Engineer: The target is the tRNA threonylcarbamoyladenosine biosynthesis protein TsaE from Cytophagales.

Target sequence: MKTITCGDIEDLPKAAKEVVSFCRDLPVWIFQGEMGAGKTTLIKAIAKEFGVGDIVSSPSFSIVNEYHNDGGETFYHCDFYRIKEQDEVLEIGVDEYIYSGKYCWLEWAENIPDYLPEEFYLIRISVNENDGREMSIKKF

Starting minibinder: GLTPAQQVANERVKQNAMRQFYAVILNMELTVEEAAREMRKVYERIRKRVKPLYLPVVERLLPKYLAGVFADQ

A model of the two together, with the target as the first chain:
């Protein structure tokens, strides 16, 4: 397990770099935390560490956002918050993203347990007493 | 080796075990000790219901996922 503390916004790029360094050997990273804990904010910081600009190639209002960096690498950000029945993800071809071999950052992955890979990183974000953030990272 | 029908059954056993282990792993309300205990209960329930032929895939997953639950820095 890796623990990373992020006391303020200036620490976010460093925290993202540590997450990338620790998690890079598996494509699927699952993010958990209470609503407002900063899952999406951390994911955007991670995307910046990979050199992602403002390129968005996935459909609007999709469960999956697709990103590209200048090096031609592709990344997926998937948010399953609104999924009520996990078979809904078959219509978007979720297997094409999760099993692509490309980095795939998942929020609310507990909503689609049938589609999760055998191996992944679990990144949990909690708010500490000083309104900072603590991230724990475990490999499965 | 497994026949084609047995391969399908083995894959279904694997996916069902993974689903049940994920319900424990992704439960933010569990302590490490509680998660480990719940994962052991998942294994025991599967062991009681599944033909021995298909147990090896579950027995491979359990120690791997327990190692993840108990991981330290």
């Amino acid at each position: 397990m890796k623990t990373i503390t992020c006391g303020d916004i200036e620490d976010l790029p460093k925290a993202a770099k540590e997450v990338v360094s620790f998690c890079r050997d598996l494509p699927v990273w699952i993010f958990q935390g209470e609503m407002g804990a900063g899952k999406t904010t951390l994911i955007k910081a991670i995307a910046k560490e990979f050199g992602v600009g403002d390129i968005v190639s996935s459909p609007s209002f999709s469960i999956v956002n697709e990103y590209h960096n200048d090096g031609g690498e592709t990344f997926y950000h998937c948010d399953f918050y609104r999924i009520k029945e996990q078979d809904e993800v078959l219509e978007i071809g979720v297997d094409e993203y999760i099993y692509s071999g490309k980095y795939c950052w998942l929020e609310w992955a507990e909503n689609i347990p049938d589609y999760l890979p055998e191996e992944f990183y679990l990144i949990r974000i909690s708010v500490n007493e000083n309104d900072g953030r603590e991230m724990s990272i475990k490999k499965f | 080796g497994l026949t084609p029908a047995q391969q399908v059954a083995n894959e279904r056993v694997k996916q069902n075990a993974m689903r049940q282990f994920y319900a424990v792993i992704l439960n933010m309300e569990l302590t490490v000790e509680e998660a480990a205990r719940e994962m052991r209960k998942v294994y025991e329930r599967i062991r009681k219901r599944v033909k021995p032929l298909y147990l090896p895939v579950v027995e491979r997953l359990l120690p791997k996922y327990l190692a993840g639950v108990f991981a330290d820095q």

Analyst: All the structures and binding outcomes here are computed predictions, not measurements.

Engineer: The first change is Q73I, at the binder's tail, where Gln73 has no lasting contact with the target. Would this variant lose grip?

Analyst: No, its predicted grip stays about the same. Ile73 only grazes the target's Met1, probably too little to matter. The starting design remains the reference.

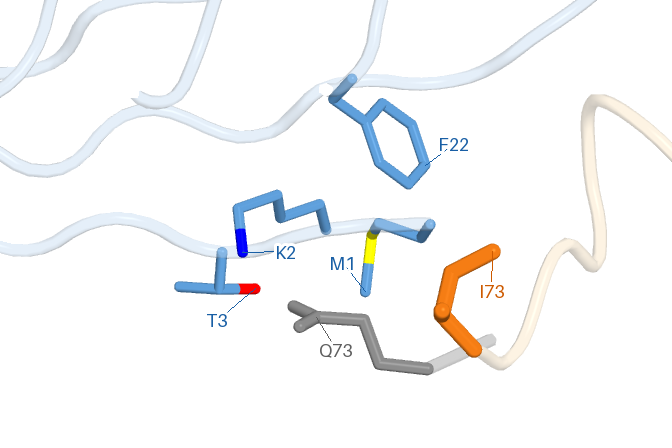
Q73I, with the old side chain in gray, the new one in orange, and target residues including Met1, Lys2 and Thr3 in blue. Throughout, dashed lines are the polar contacts of just the one model drawn; only those that persist from model to model count as bonds in the text.

Engineer: In the binder's first helix, Leu26 rests against the target's Gln32, Glu110 and Leu122, with a backbone hydrogen bond to Gln32. Is L26F tighter or looser than the reference?

Analyst: Tighter, as modelled, and it becomes the reference. Phe26 keeps the hydrogen bond, still meets Glu110 and Leu122, and also reaches the target's Ile30, Leu116 and Phe120. The larger ring likely fills this hydrophobic patch more completely.

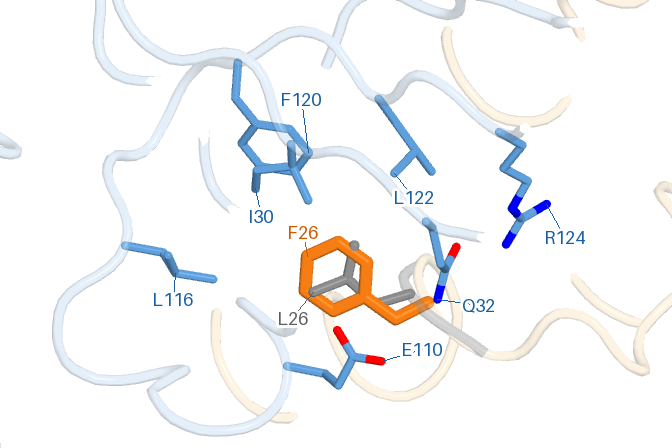
L26F among the target's Ile30, Gln32, Glu110, Leu116, Phe120 and Leu122.

Engineer: Val69, in the binder's third helix, hydrogen bonds through its backbone to the target's Lys138. Would you keep V69I or drop it?

Analyst: Either way; predicted binding hardly shifts. Ile69 retains that bond and adds contact with the target's Phe140, without evident benefit. The reference keeps valine.

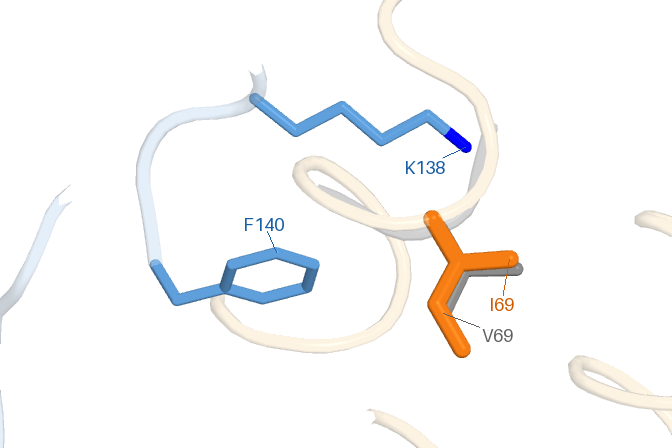
V69I beside the target's Lys138 and Phe140.

Engineer: Its neighbour Gly68 just brushes the target's Lys138, Lys139 and Phe140. Can I order G68H without worrying about losing binding?

Analyst: No, binding is predicted to drop sharply. No reliable bound structure emerges, so there are no new contacts to inspect. The helix may pass too close to the target here to accommodate a ring.

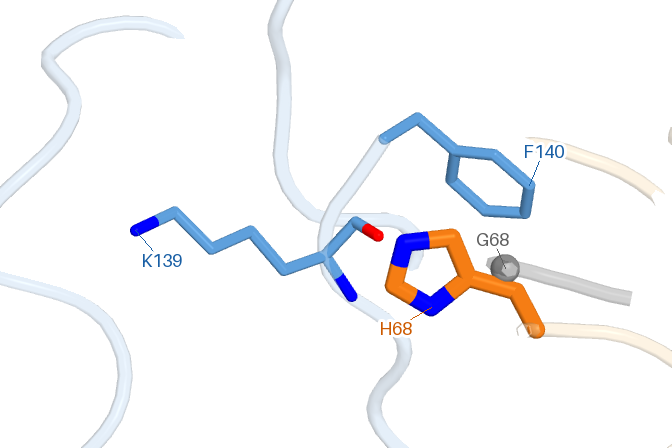
G68H with the target's Lys139 and Phe140.

Engineer: Lys64, also in the binder's third helix, forms a salt bridge with the target's Glu118. Is the K64H variant a weaker or stronger partner?

Analyst: Apparently neither, in the prediction, so lysine stays. His64 hydrogen bonds to the backbone of Glu118 and leans on the target's Phe140. Elsewhere, binder Ala71 gains a backbone hydrogen bond with target Met1, while binder Met28 loses touch with target Gly33. The gains and losses may cancel.

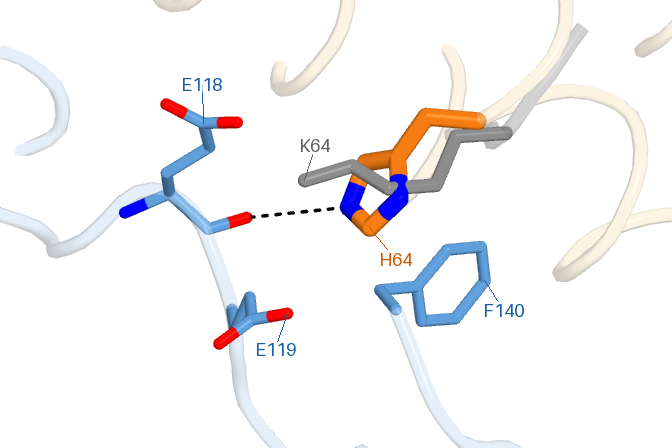
K64H near the target's Glu118, Glu119 and Phe140.

Engineer: Tyr22, in the binder's first helix, lies against the target's Pro113, Leu116 and Phe120 and hydrogen bonds to the backbone of Pro117. Is binding lower or higher after Y22F?

Analyst: Higher, by prediction, making this the new reference. Phe22 keeps Leu116 and Phe120 but gives up Pro113 and the hydrogen bond, so contacts alone don't explain the gain. Perhaps burying the hydroxyl costs more than its bond repays.

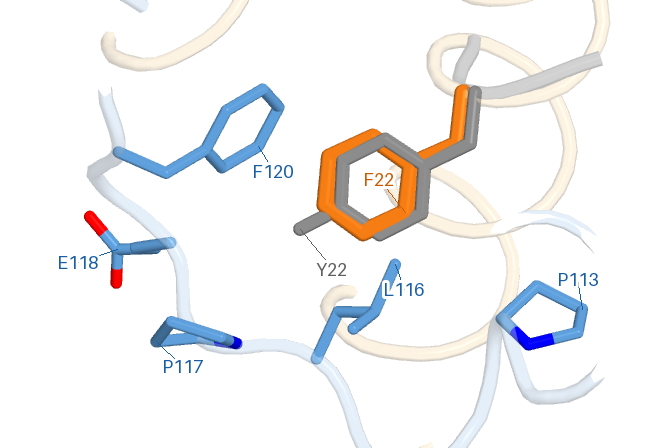
Y22F with the target's Pro113, Leu116, Pro117 and Phe120.

Engineer: Arg60, in the binder's third helix, makes another salt bridge to the target's Glu118. If R60Y were made, would it lose grip?

Analyst: No, its modelled grip is about the same. Tyr60 rests on Glu118 and hydrogen bonds to it, while binder Lys64 adds packing and a bond to that glutamate's backbone. These plausibly make up for the lost charge pair. Arginine stays in the reference.

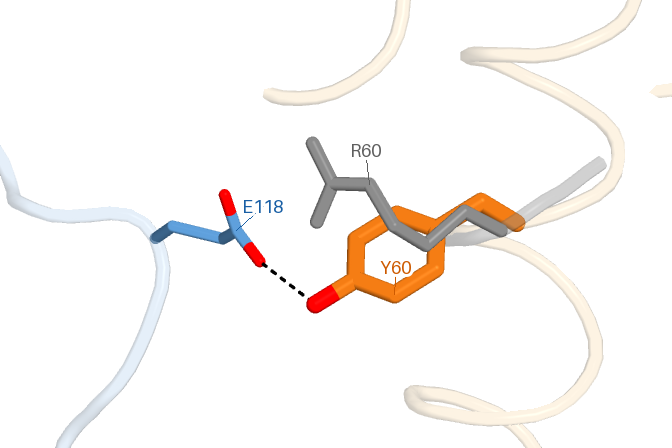
R60Y next to the target's Glu118.

Engineer: On the binder, Lys64 pairs with target Glu118, Gly68 skims the target strand from Lys138 to Phe140, and Ala71 in the tail touches target Met1. Is K64V+G68D+A71Y tighter or looser than the reference?

Analyst: Far looser, as computed, with no dependable bound arrangement. Crowding at binder position 68 is a suspect, given G68H, but this design cannot separate the three changes.

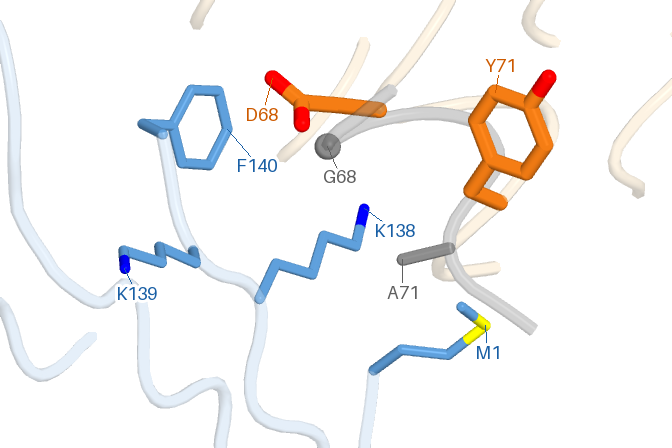
A71Y and G68D with the target's Met1, Lys138, Lys139 and Phe140.

Engineer: Met28, in the loop after the binder's first helix, lies over the target's Gln32 and Gly33. Would you keep M28E or drop it?

Analyst: Drop it; predicted binding suffers. Glu28 holds on to Gln32 but loses Gly33, and a new salt bridge from binder Lys64 to target Glu119 doesn't rescue the design. A carboxylate prefers water and probably suits this surface less than methionine's flexible, nonpolar chain.

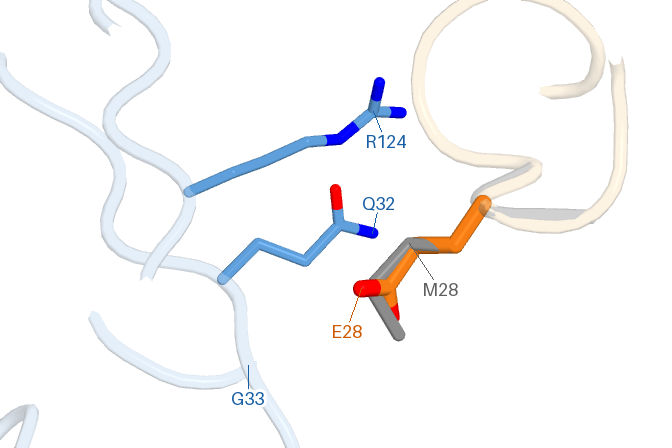
M28E near the target's Gln32, Gly33 and Arg124.

Engineer: Back to binder Gly68 and its faint contact with the target's Lys138, Lys139 and Phe140. Can I safely order G68W?

Analyst: No, a large loss of binding is expected, and the binder has no convincing placement on the target. Tryptophan's bulk likely keeps the helix from settling against that strand.

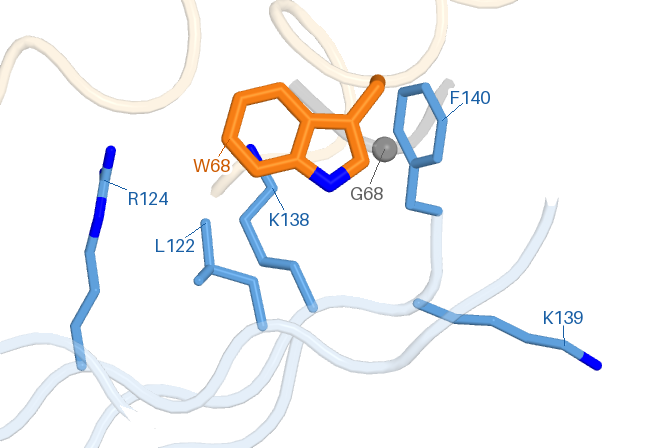
G68W among the target's Leu122, Arg124, Lys138, Lys139 and Phe140.

Engineer: And G68Y, replacing the same glycine beside the same target strand: a weaker or stronger partner?

Analyst: Much weaker, it appears from the prediction, again without a trustworthy complex. Histidine, tryptophan and tyrosine fare alike, which suggests a shortage of room. Glycine stays.

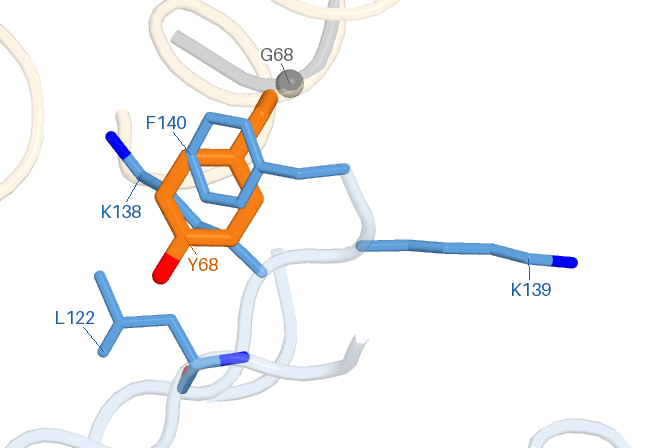
G68Y, overlaid on the reference's bound position, with the target's Leu122, Lys138, Lys139 and Phe140.

Engineer: In the binder's third helix, Pro63 and Phe70 make no persistent target contact, while Val69 has its backbone bond to target Lys138. Is binding lower or higher after P63A+V69I+F70L?

Analyst: Higher, as modelled, and all three changes enter the reference. Ile69 keeps its bond and meets target Phe140, and binder Lys64 gains a salt bridge to target Glu119. Ala63 and Leu70 still don't engage the target. Replacing proline could steady the helix, and leucine could adjust the binder's internal packing, but no single change can be credited. V69I alone made little difference earlier.

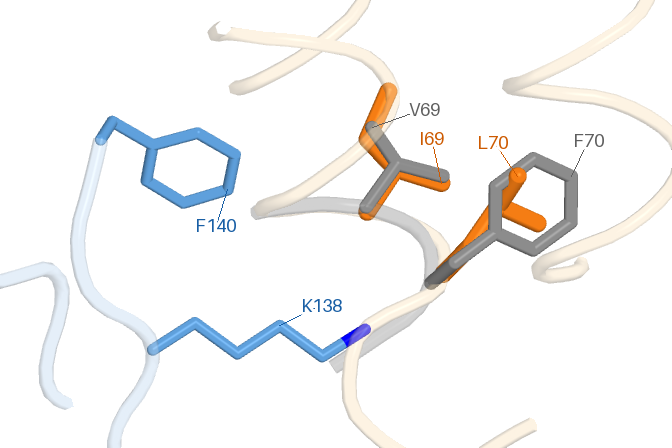
V69I and F70L with the target's Lys138 and Phe140.

Engineer: Binder Phe22 sits on target Leu116 and Phe120, binder Met28 on target Gln32 and Gly33, and binder Gly68 lightly against the target's end strand. Would F22H+M28E+G68D lose grip?

Analyst: Yes, its predicted grip loosens greatly. His22 retains only Phe120, Glu28 shifts to target Arg124, and Asp68 presses on target Phe140. Binder Lys64 loses its salt bridges and its own contact with Phe140. Poorer hydrophobic packing and a disturbed third helix may both contribute, though each change's share is unknown.

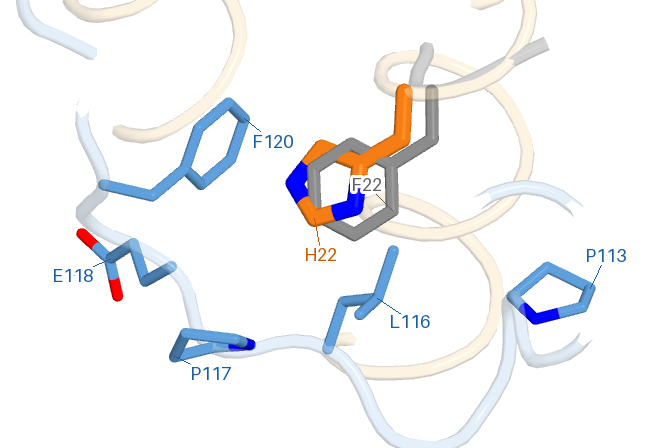
F22H beside the target's Pro113, Leu116, Pro117 and Phe120.

Engineer: The binder's Lys14, in the first helix, and Arg60 both form salt bridges with target Glu118, while its Phe26 fills the patch around target Ile30 and Leu122. Is K14G+F26E+R60D tighter or looser than the reference?

Analyst: Far looser in the prediction, with no well-defined way of binding. Plausibly it hurts to put a charge in a hydrophobic patch while removing positive partners of Glu118 and adding an acid nearby. These effects can't be told apart here.

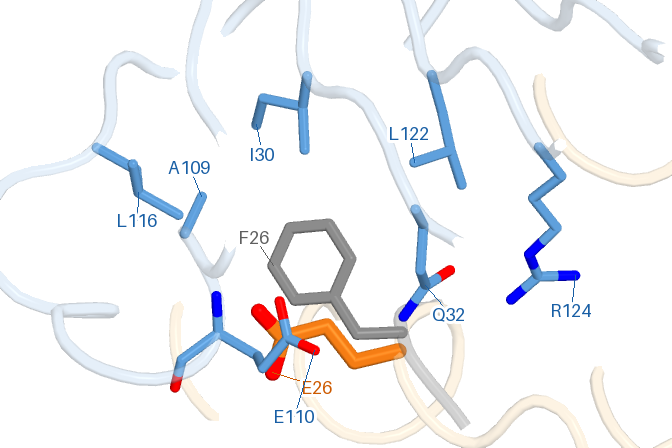
F26E, overlaid on the reference's bound position, with the target's Ile30, Gln32, Glu110, Leu116 and Leu122.

Engineer: Binder Lys64 now bridges to the target's Glu118 and Glu119 and rests on Phe140. Would you keep K64E or drop it?

Analyst: Drop it; computed binding suffers. Glu64 loses those interactions and puts a negative charge near Glu118. Since histidine was tolerated in an earlier reference, repulsion may matter more than the absence of lysine.

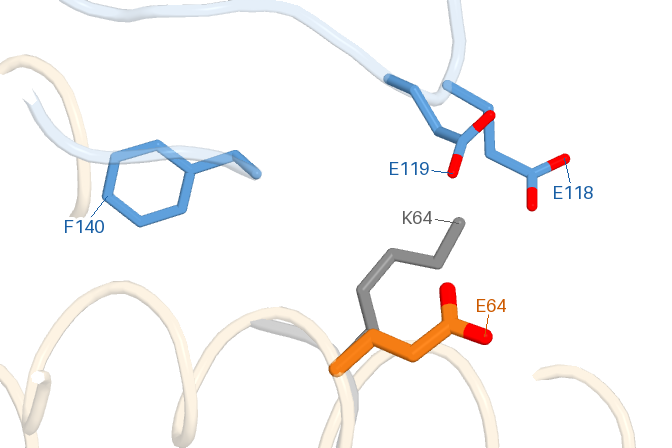
K64E with the target's Glu118, Glu119 and Phe140.

Engineer: Binder Lys14 pairs with target Glu118, binder Met28 covers target Gln32 and Gly33, and Asp72 in the binder's tail touches target Met1. Can I order K14E+M28E+D72N without risking binding?

Analyst: No, binding is expected to drop. Glu14 sits near the like charge of Glu118, and Glu28, still on Gln32, approaches target Glu110. Asn72 stays on Met1, and binder Ile25 picks up target Phe120. Repulsion is a reasonable explanation, but M28E already hurts alone, so the other changes' cost is uncertain.

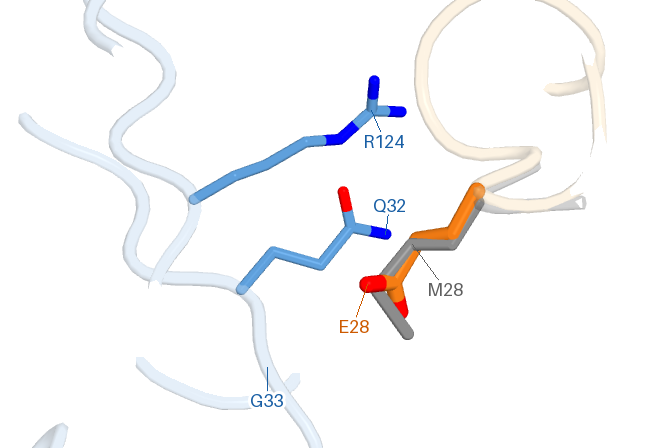
M28E with the target's Gln32, Gly33 and Arg124.

Engineer: Met18, in the binder's first helix, lies against the target's Glu118. Is the M18L variant a weaker or stronger partner?

Analyst: Apparently neither, as modelled, so methionine stays. Leu18 covers Glu118 too, suggesting that either nonpolar chain serves. Binder Ile25 gains contact with target Phe120, while binder Lys64 loses its salt bridge to Glu118.

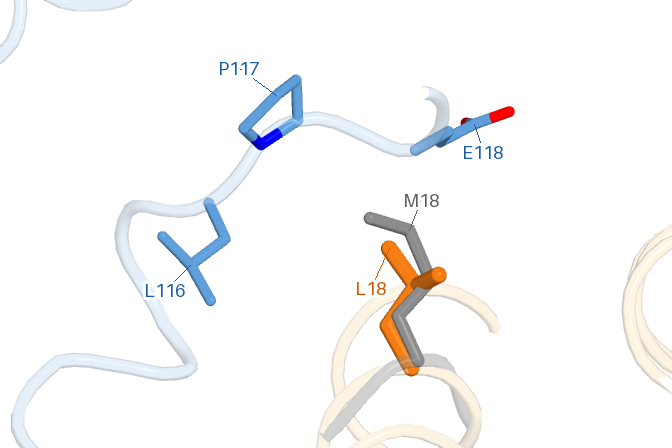
M18L near the target's Leu116, Pro117 and Glu118.

Engineer: Which design comes out best overall?

Analyst: The one carrying Y22F+L26F+P63A+V69I+F70L. It is predicted to bind far better than the start, and its interface is modelled with confidence.

Final sequence: GLTPAQQVANERVKQNAMRQFFAVIFNMELTVEEAAREMRKVYERIRKRVKPLYLPVVERLLAKYLAGILADQ

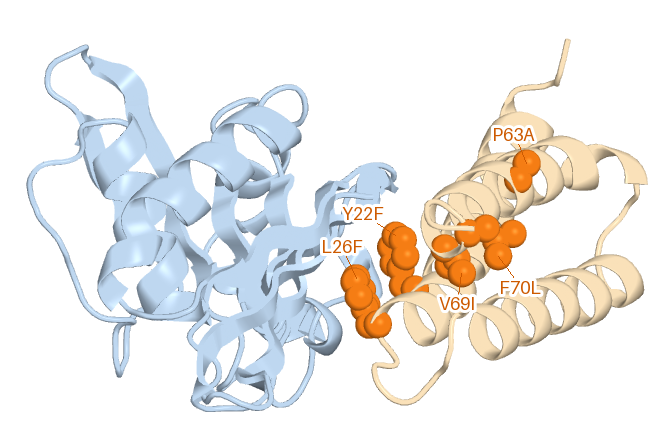
The whole final complex, with the target in pale blue, the binder in pale orange, and side chains that differ from the start as orange spheres.

Engineer: So what does this target want from a binder?

Analyst: The predictions favor phenylalanine at binder positions 22 and 26, together covering the target's hydrophobic Ile30, Leu116, Phe120 and Leu122. At the neighbouring target Gln32 and Gly33, they prefer methionine to glutamate at binder position 28.

They also favor surrounding target Glu118 with positive or hydrogen-bonding partners. The binder's Lys14, Arg60 and Lys64 supply charge, its Met18 and Leu61 supply packing, and its Tyr65 bonds to the glutamate's backbone. Tyrosine at 60, histidine at 64 and leucine at 18 are each tolerated. Binder Arg19 pairs with target Asp114, and binder Ile25, Tyr65 and Ile69 gather on target Phe140, though of these only position 69 is varied. The binder's Ala63, Ile69 and Leu70 are favored as a set.

On the binder, the predictions argue against acids at 28 and 64, and probably at 14, 26 and 60, where the evidence comes only from combined changes. They consistently favor glycine at 68, where the helix seems to need a close approach to the target.